Researcher: The target is an Mce-associated membrane protein from Nocardioides, and the binder is an antibody Fv.

Target sequence: MVVAAWSGLSLRSSTHDADDRDAALEAARRAAQTFTTYDYRELDGSFDALLALGTENFRSSFGEAVKQLRPIIRREKARSSGEVVATALGDSTGDDSVMVLVAMDVRVDNRSAQQGEERRFRLRLALQRIEGEWLLDEIATVT

Starting design: VH: QITLKESGPTLVKPTQTLTLTCTFSGFFVYFLQYADSWIRQPPGKALEWLALIDDDDDKRNNPSLKSRLTVTKDTSKNQVVLTMTNMDPVDTATYYCARSVLGPVFQYWGQGTLVTVSS VL: DIQMTQSPSSLSTSVGDRVTITCRASQGISKGLAWYQQKPGKAPKLLIYENAPDLSGVASRFSGSGSGTDFTFTISSLQPEDVATYFCQQFYSSPYTFGQGTKLEIK

Computed backbone of the complex, before any changes:
């Protein structure tokens, strides 16, 4: 009897943990995709899409960084597109906090003579769960 | 918000090796196409570009100083390091790190550090 | 290496005056030139990139013109906060090189 009840509890807990993990990985995938995708003709739309996926901390930090980036991107007529290759859970810092590692292929085109080559990047995304949603708190490159 | 800060010795003896570190903070991750440079300015003289390392770890050195310069990157610490060998009093200058985004102009600069080469 | 030669080396003028600084490249660099402002004890600040303001925070009184070997930096109406050293940088080819600077003062 204990084994059957224990197995039932284990299965529900495992299914719940898997759903939480899948939700975090999907949120990270979407955030990474959105973060690496922009077009100088539609920067406000690109930035708004990214900000909608972030915590207050991310929105504040990114908003400050973008003030100087916006004119540079427009002047260089830059376009970026990314494709997520793989995701993996990293260390958790609490029930509502997780790190996700994301491997991406990214291509940046601009008006300079440089060819838009596709390059592999590794990103580290810190996600926080707020009101049942996994939101992007910080993002950094890892090479 | 976005900052670059040079650190290292301010006094170096002739023939010694100089090691300078540039530490980046703020939201630089959006710069997926960038290069980090070291640039120096002797007192009262023009700026001189020394070397760079880009986001793909490709490196370029000023040919006039080529064999003396090494640039490396430690991504885990958000740092770029300059090593310059065989220092001479003529190398006395303020040393800057700078970041270029999407082109070879320097949009972001550190505050600079004065390095004096003297006995 | 591409040499960048600026003139004048220094300039003293009055608030409201038009300021003109020139930069000459030792070979053609198309429009591959930038202009920087440097205040004493501070790092350079990029003002002009390919003859146009680089960032939204750059005052409209700053402008650049030229192509090939001869370039001009202009301040249409000098303000007190414009006291600084100004210099050009070619970014056409490595090694990137800078002009020696023009020290601007107010009378």

How does this design sit on the target?

Modeller: All structures and outcomes here are computed predictions, plausible but untested by experiment. Numbering runs sequentially along each chain.

In CDR-H1, heavy-chain F27, V29 and Y30 gather around the target's helical F35. In CDR-H3, heavy-chain V101, L102 and Q107 rest on target I72. Light-chain Y49 hydrogen-bonds to target E76, and light-chain E50 forms a salt bridge with target R111.

Researcher: What does heavy-chain L32H do?

Modeller: Computed binding goes down. This CDR-H1 leucine lies against target strand residues V106 and F121. Histidine may be too polar there, though the design has no reliable pose to confirm that.

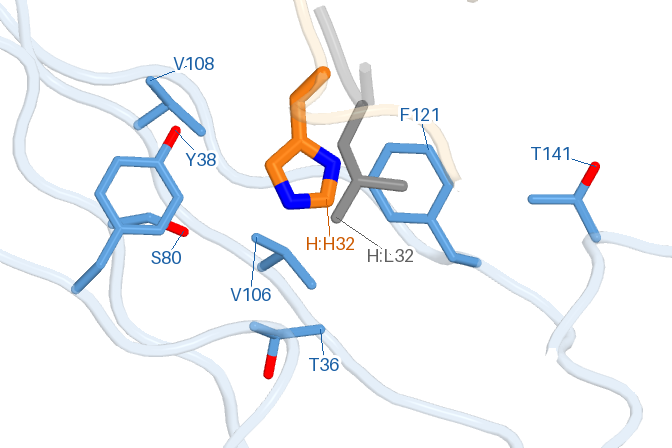
Heavy-chain L32H near target V106 and F121, with the old side chain gray, the new one orange and target residues blue. Throughout, dashed lines are the polar contacts of just the one model drawn; only those that persist from model to model count as bonds in the text.

Researcher: And heavy-chain V29L/L32D?

Modeller: Computed binding falls far below the start. The original valine touches target F35 and A140, and neither new residue can be placed with confidence. Burying aspartate's charge beside target V106 and F121 is a likely cost, but the swaps aren't separated here.

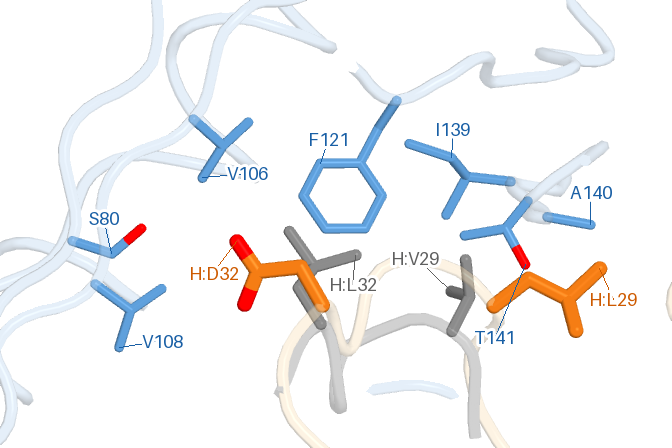
Heavy-chain V29L/L32D laid onto the earlier pose, near target V106, F121 and A140.

Researcher: How does heavy-chain F27A/Y30R/F31L fare?

Modeller: It sends computed binding sharply down, so the start remains the current lead. The three CDR-H1 rings together cover target residues including F35, Y38, F62 and L69. No dependable pose emerges, but losing so much aromatic surface and adding a charge probably suits this oily patch poorly.

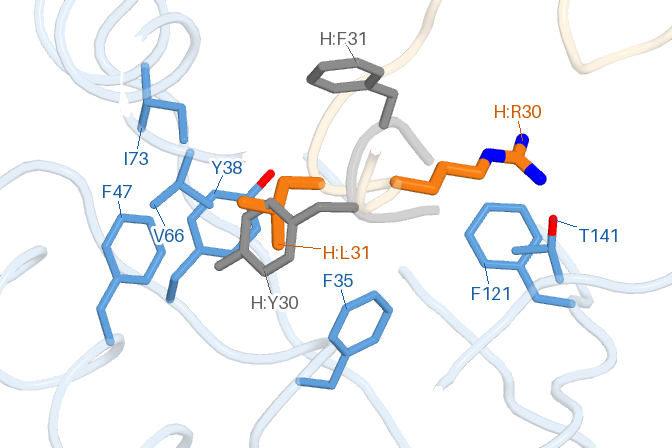
Heavy-chain Y30R/F31L near target F35, Y38 and F47.

Researcher: What about heavy-chain V29L with light-chain L55Q?

Modeller: Computed binding goes up a great deal, making this the current lead. Heavy-chain L29 keeps target F35 and trades A140 for L69. In CDR-L2, light-chain Q55 keeps target P71 but lets go of I72.

The pose also shifts: heavy-chain Y30 leaves target F35, Y38 and F47, while heavy-chain F31 settles onto target F35, T36 and Y38. The longer leucine may seat the loop better, though neither swap can take sole credit.

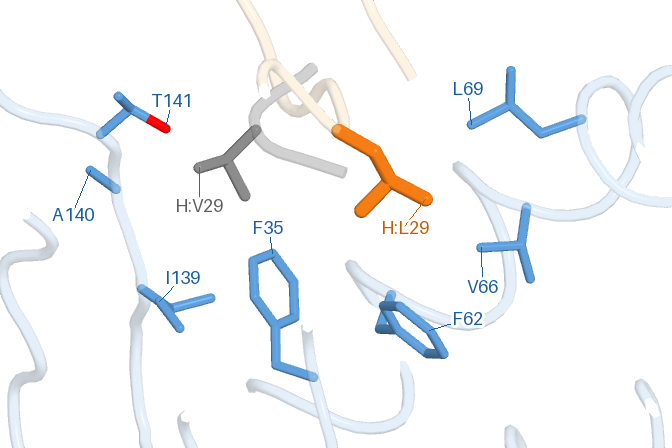
Heavy-chain V29L near target F35, L69 and A140.

Researcher: From there, what does light-chain Q55G do?

Modeller: Computed binding holds about level, and the current lead keeps glutamine. Glycine only grazes target P71, where glutamine rests against it, so that contact seems to contribute little.

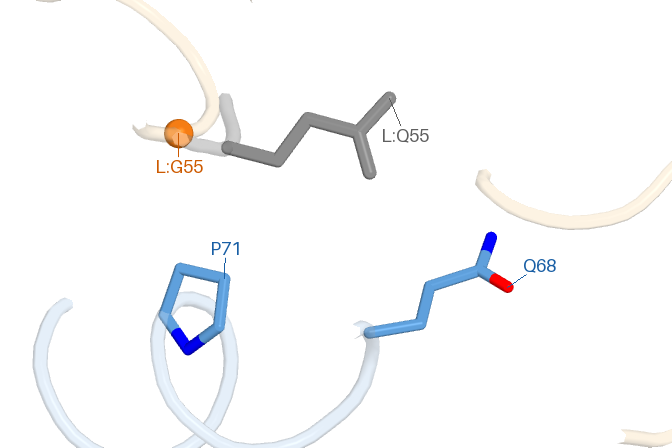
Light-chain Q55G near target Q68 and P71.

Researcher: And heavy-chain F31M/D56W/Q107M?

Modeller: That design lowers computed binding. Heavy-chain M31 keeps target F35 and Y38 but exchanges T36, V106 and F121 for F47, F62 and L69. In CDR-H2, W56 gives up a salt bridge to target R119, instead touching target R120 and F121 and hydrogen-bonding to the R120 backbone. Heavy-chain M107 moves from target I72 to R75 and E76.

As the binder shifts, heavy-chain F27 loses target F35, F62 and I139. Those losses may outweigh the gains, but no single swap can be blamed.

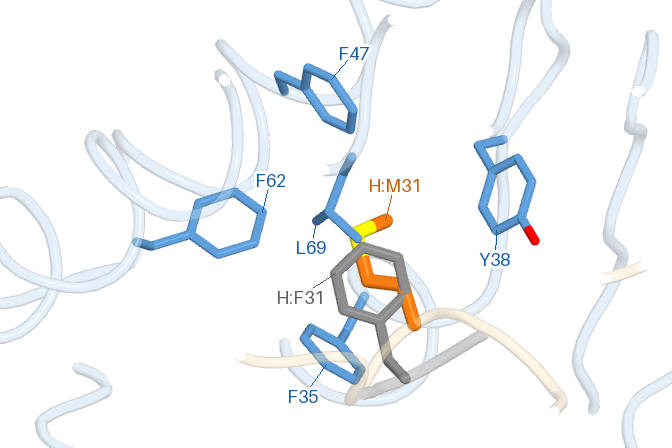
Heavy-chain F31M near target F35, Y38 and F62, with the old binder laid onto the new pose.

Researcher: What happens with heavy-chain L29K/L32V and light-chain E50R?

Modeller: Computed binding drops steeply. In the current lead, the two leucines between them cover target F35, Y38 and L69, and the glutamate pairs with target R111. The new pose is uncertain, but lysine could bring a charge into the hydrophobic patch, valine has less reach, and arginine could repel target R111.

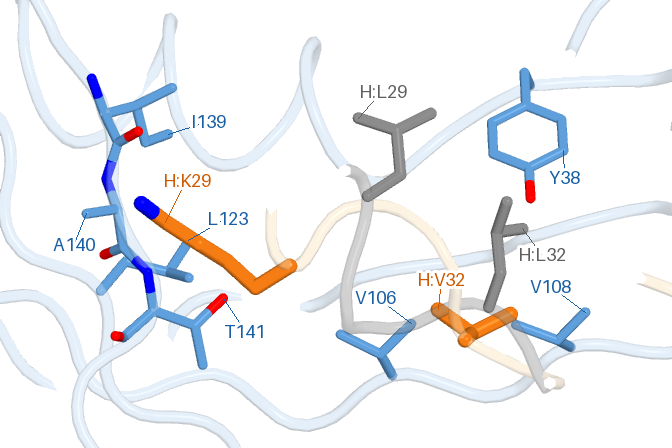
Heavy-chain L29K/L32V laid onto the earlier pose, near target Y38, V106 and I139.

Researcher: How about heavy-chain D58N with light-chain D54S/S93N?

Modeller: Computed binding rises, and all three swaps join the current lead. Light-chain position 54, in CDR-L2, loses its salt bridge to target R75, with serine just brushing target P71 and R75. The other two positions, in CDR-H2 and CDR-L3, make no lasting contact before or after.

Elsewhere, light-chain Y49 gains a backbone hydrogen bond with target R75, and heavy-chain Q1 and F28 pick up target Q68 and L69 respectively. Heavy-chain D56 loses its salt bridge to target R119. These contacts don't clearly explain the gain.

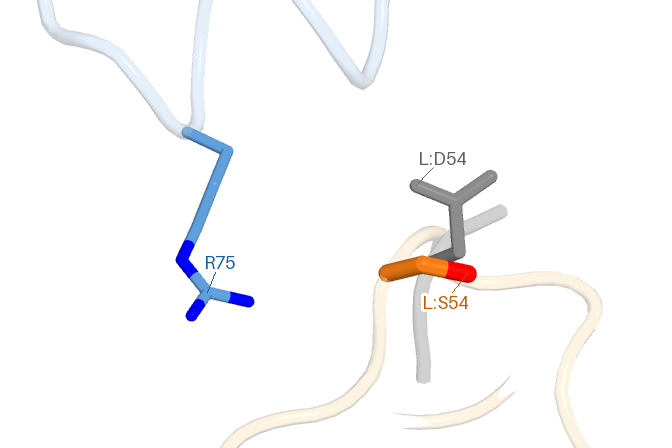
Light-chain D54S beside target R75.

Researcher: What does heavy-chain F31L/Q33P give?

Modeller: A large fall in computed binding. Heavy-chain F31 spans target F35, T36, Y38, V106 and F121, whereas leucine retains only F35. Heavy-chain Q33 hydrogen-bonds to target N110 and the V108 backbone, while proline merely leans on V108 and may constrain the loop. Heavy-chain F27 also loses target F62 and A65. Either swap could be responsible.

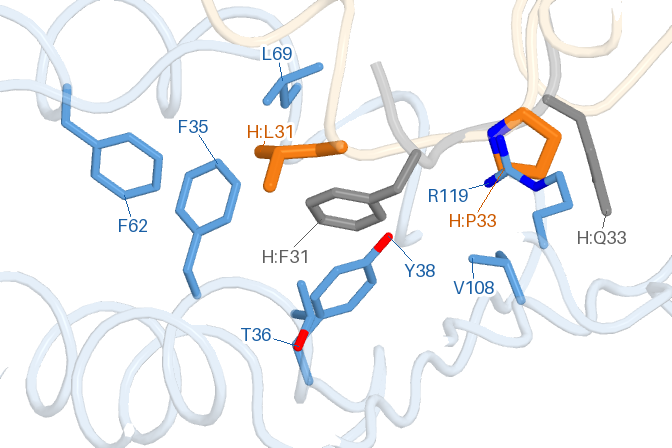
Heavy-chain F31L/Q33P near target F35, Y38 and V108.

Researcher: And heavy-chain L32M?

Modeller: Computed binding goes far down. The leucine now only skims target Y38, L69 and V108, while methionine lies against target L69 and I73, so the contacts don't account for the drop. Leucine's branched shape may help support the loop.

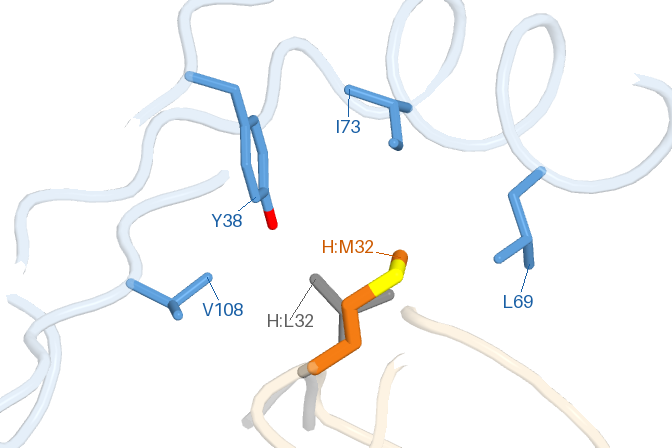
Heavy-chain L32M near target Y38, L69 and I73.

Researcher: What about light-chain S54Y?

Modeller: Computed binding declines. Tyrosine reaches target I72, where serine lightly touches target P71 and R75. However, light-chain A52 loses its backbone hydrogen bond with target R75, and heavy-chain Q1 leaves target Q68. The bulky ring may disturb how CDR-L2 meets the helix.

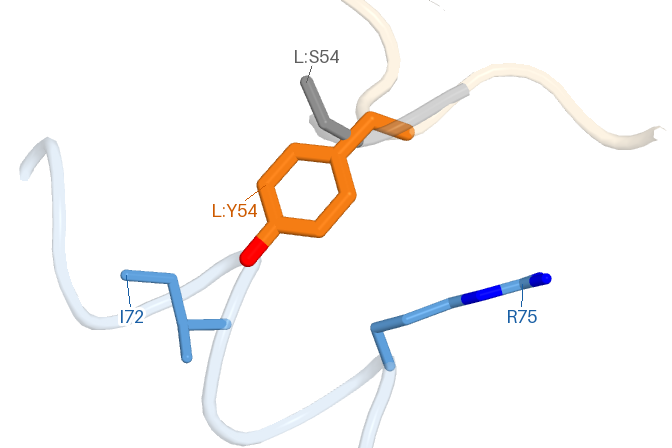
Light-chain S54Y near target I72 and R75.

Researcher: How does heavy-chain F31L do alone?

Modeller: It takes computed binding down sharply. Leucine again holds only target F35, losing T36, Y38, V106 and F121. The binder repositions, and heavy-chain F27 comes off target F35. This swap is therefore costly even without the proline, suggesting that a flat ring is needed to bridge the target's helix and strands.

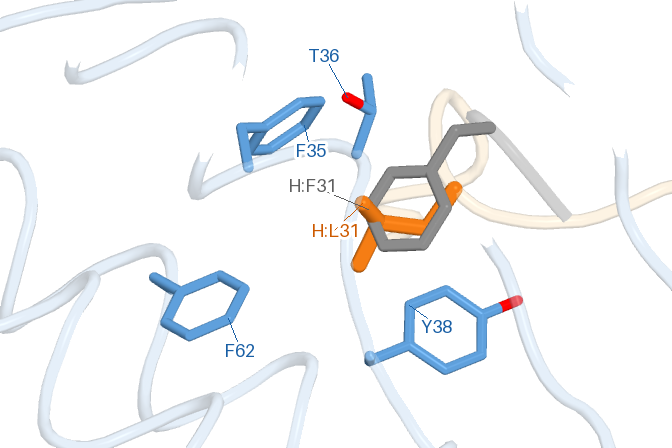
Heavy-chain F31L near target F35, T36 and Y38, with the old binder laid onto the new pose.

Researcher: And heavy-chain F31H?

Modeller: Computed binding goes up, and this becomes the current lead. Histidine preserves phenylalanine's contacts with target F35, T36, Y38, V106 and F121, and adds a hydrogen bond to Y38. Its ring apparently fills the same space while offering the tyrosine a polar partner.

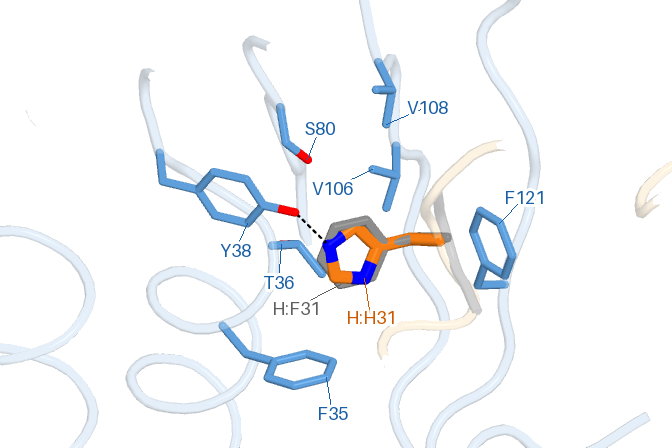
Heavy-chain F31H among target F35, T36, Y38, V106 and F121.

Researcher: What about heavy-chain D56T with light-chain Y49W/E50G?

Modeller: Computed binding moves down. Heavy-chain T56 removes a negative charge near target E117 and touches target R119. In the light-chain framework, W49 adds target I72 but lacks tyrosine's hydrogen bond to target E76. Light-chain G50 forfeits salt bridges to target R75 and R111, and light-chain A52 loses its backbone bond with target R75. The lost polar contacts plausibly outweigh the added packing, though the swaps act together.

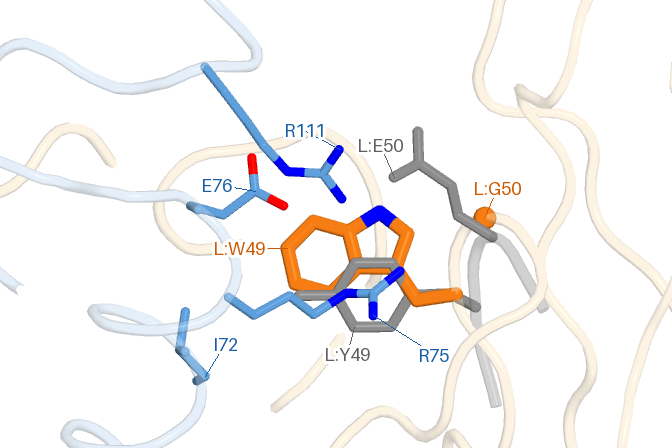
Light-chain Y49W/E50G near target I72, R75, E76 and R111.

Researcher: Which design ranks highest overall?

Modeller: The one carrying heavy-chain V29L/F31H/D58N and light-chain D54S/L55Q/S93N. Its computed binding is far above the start, and its interface is predicted with confidence.

Its sequence: VH: QITLKESGPTLVKPTQTLTLTCTFSGFFLYHLQYADSWIRQPPGKALEWLALIDDDDNKRNNPSLKSRLTVTKDTSKNQVVLTMTNMDPVDTATYYCARSVLGPVFQYWGQGTLVTVSS VL: DIQMTQSPSSLSTSVGDRVTITCRASQGISKGLAWYQQKPGKAPKLLIYENAPSQSGVASRFSGSGSGTDFTFTISSLQPEDVATYFCQQFYNSPYTFGQGTKLEIK

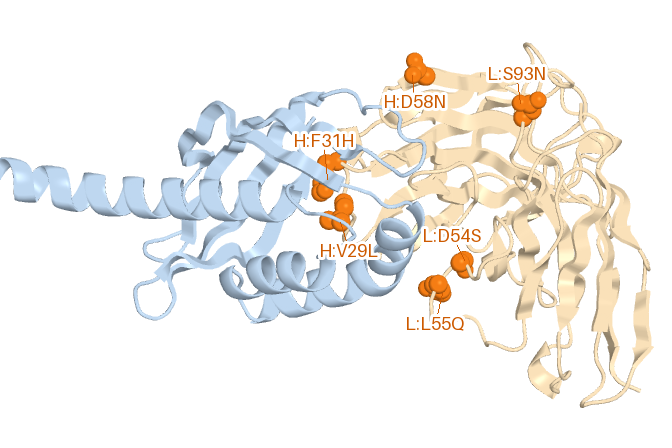
The whole final complex, with the target pale blue, the binder pale orange and side chains that differ from the start as orange spheres.

Researcher: What does this target want from a binder?

Modeller: The predictions favor a largely hydrophobic CDR-H1 over target F35, Y38 and L69. That means heavy-chain F27, leucines at 29 and 32, and a flat ring at 31, preferably histidine with its hydrogen bond. Heavy-chain Q33 bonds to a target strand, while CDR-H3 covers the helix around target I72. Evidence is firmest at heavy-chain 31 and 32, where single swaps isolate the effects.

Around target R75, E76 and R111, they favor polar partners in light-chain Y49 and E50, with a small residue at light-chain 54. Light-chain 55 tolerates glutamine or glycine. They argue against adding charges to CDR-H1, removing its rings, replacing heavy-chain L32, or trading the light chain's hydrogen bonds for bulk.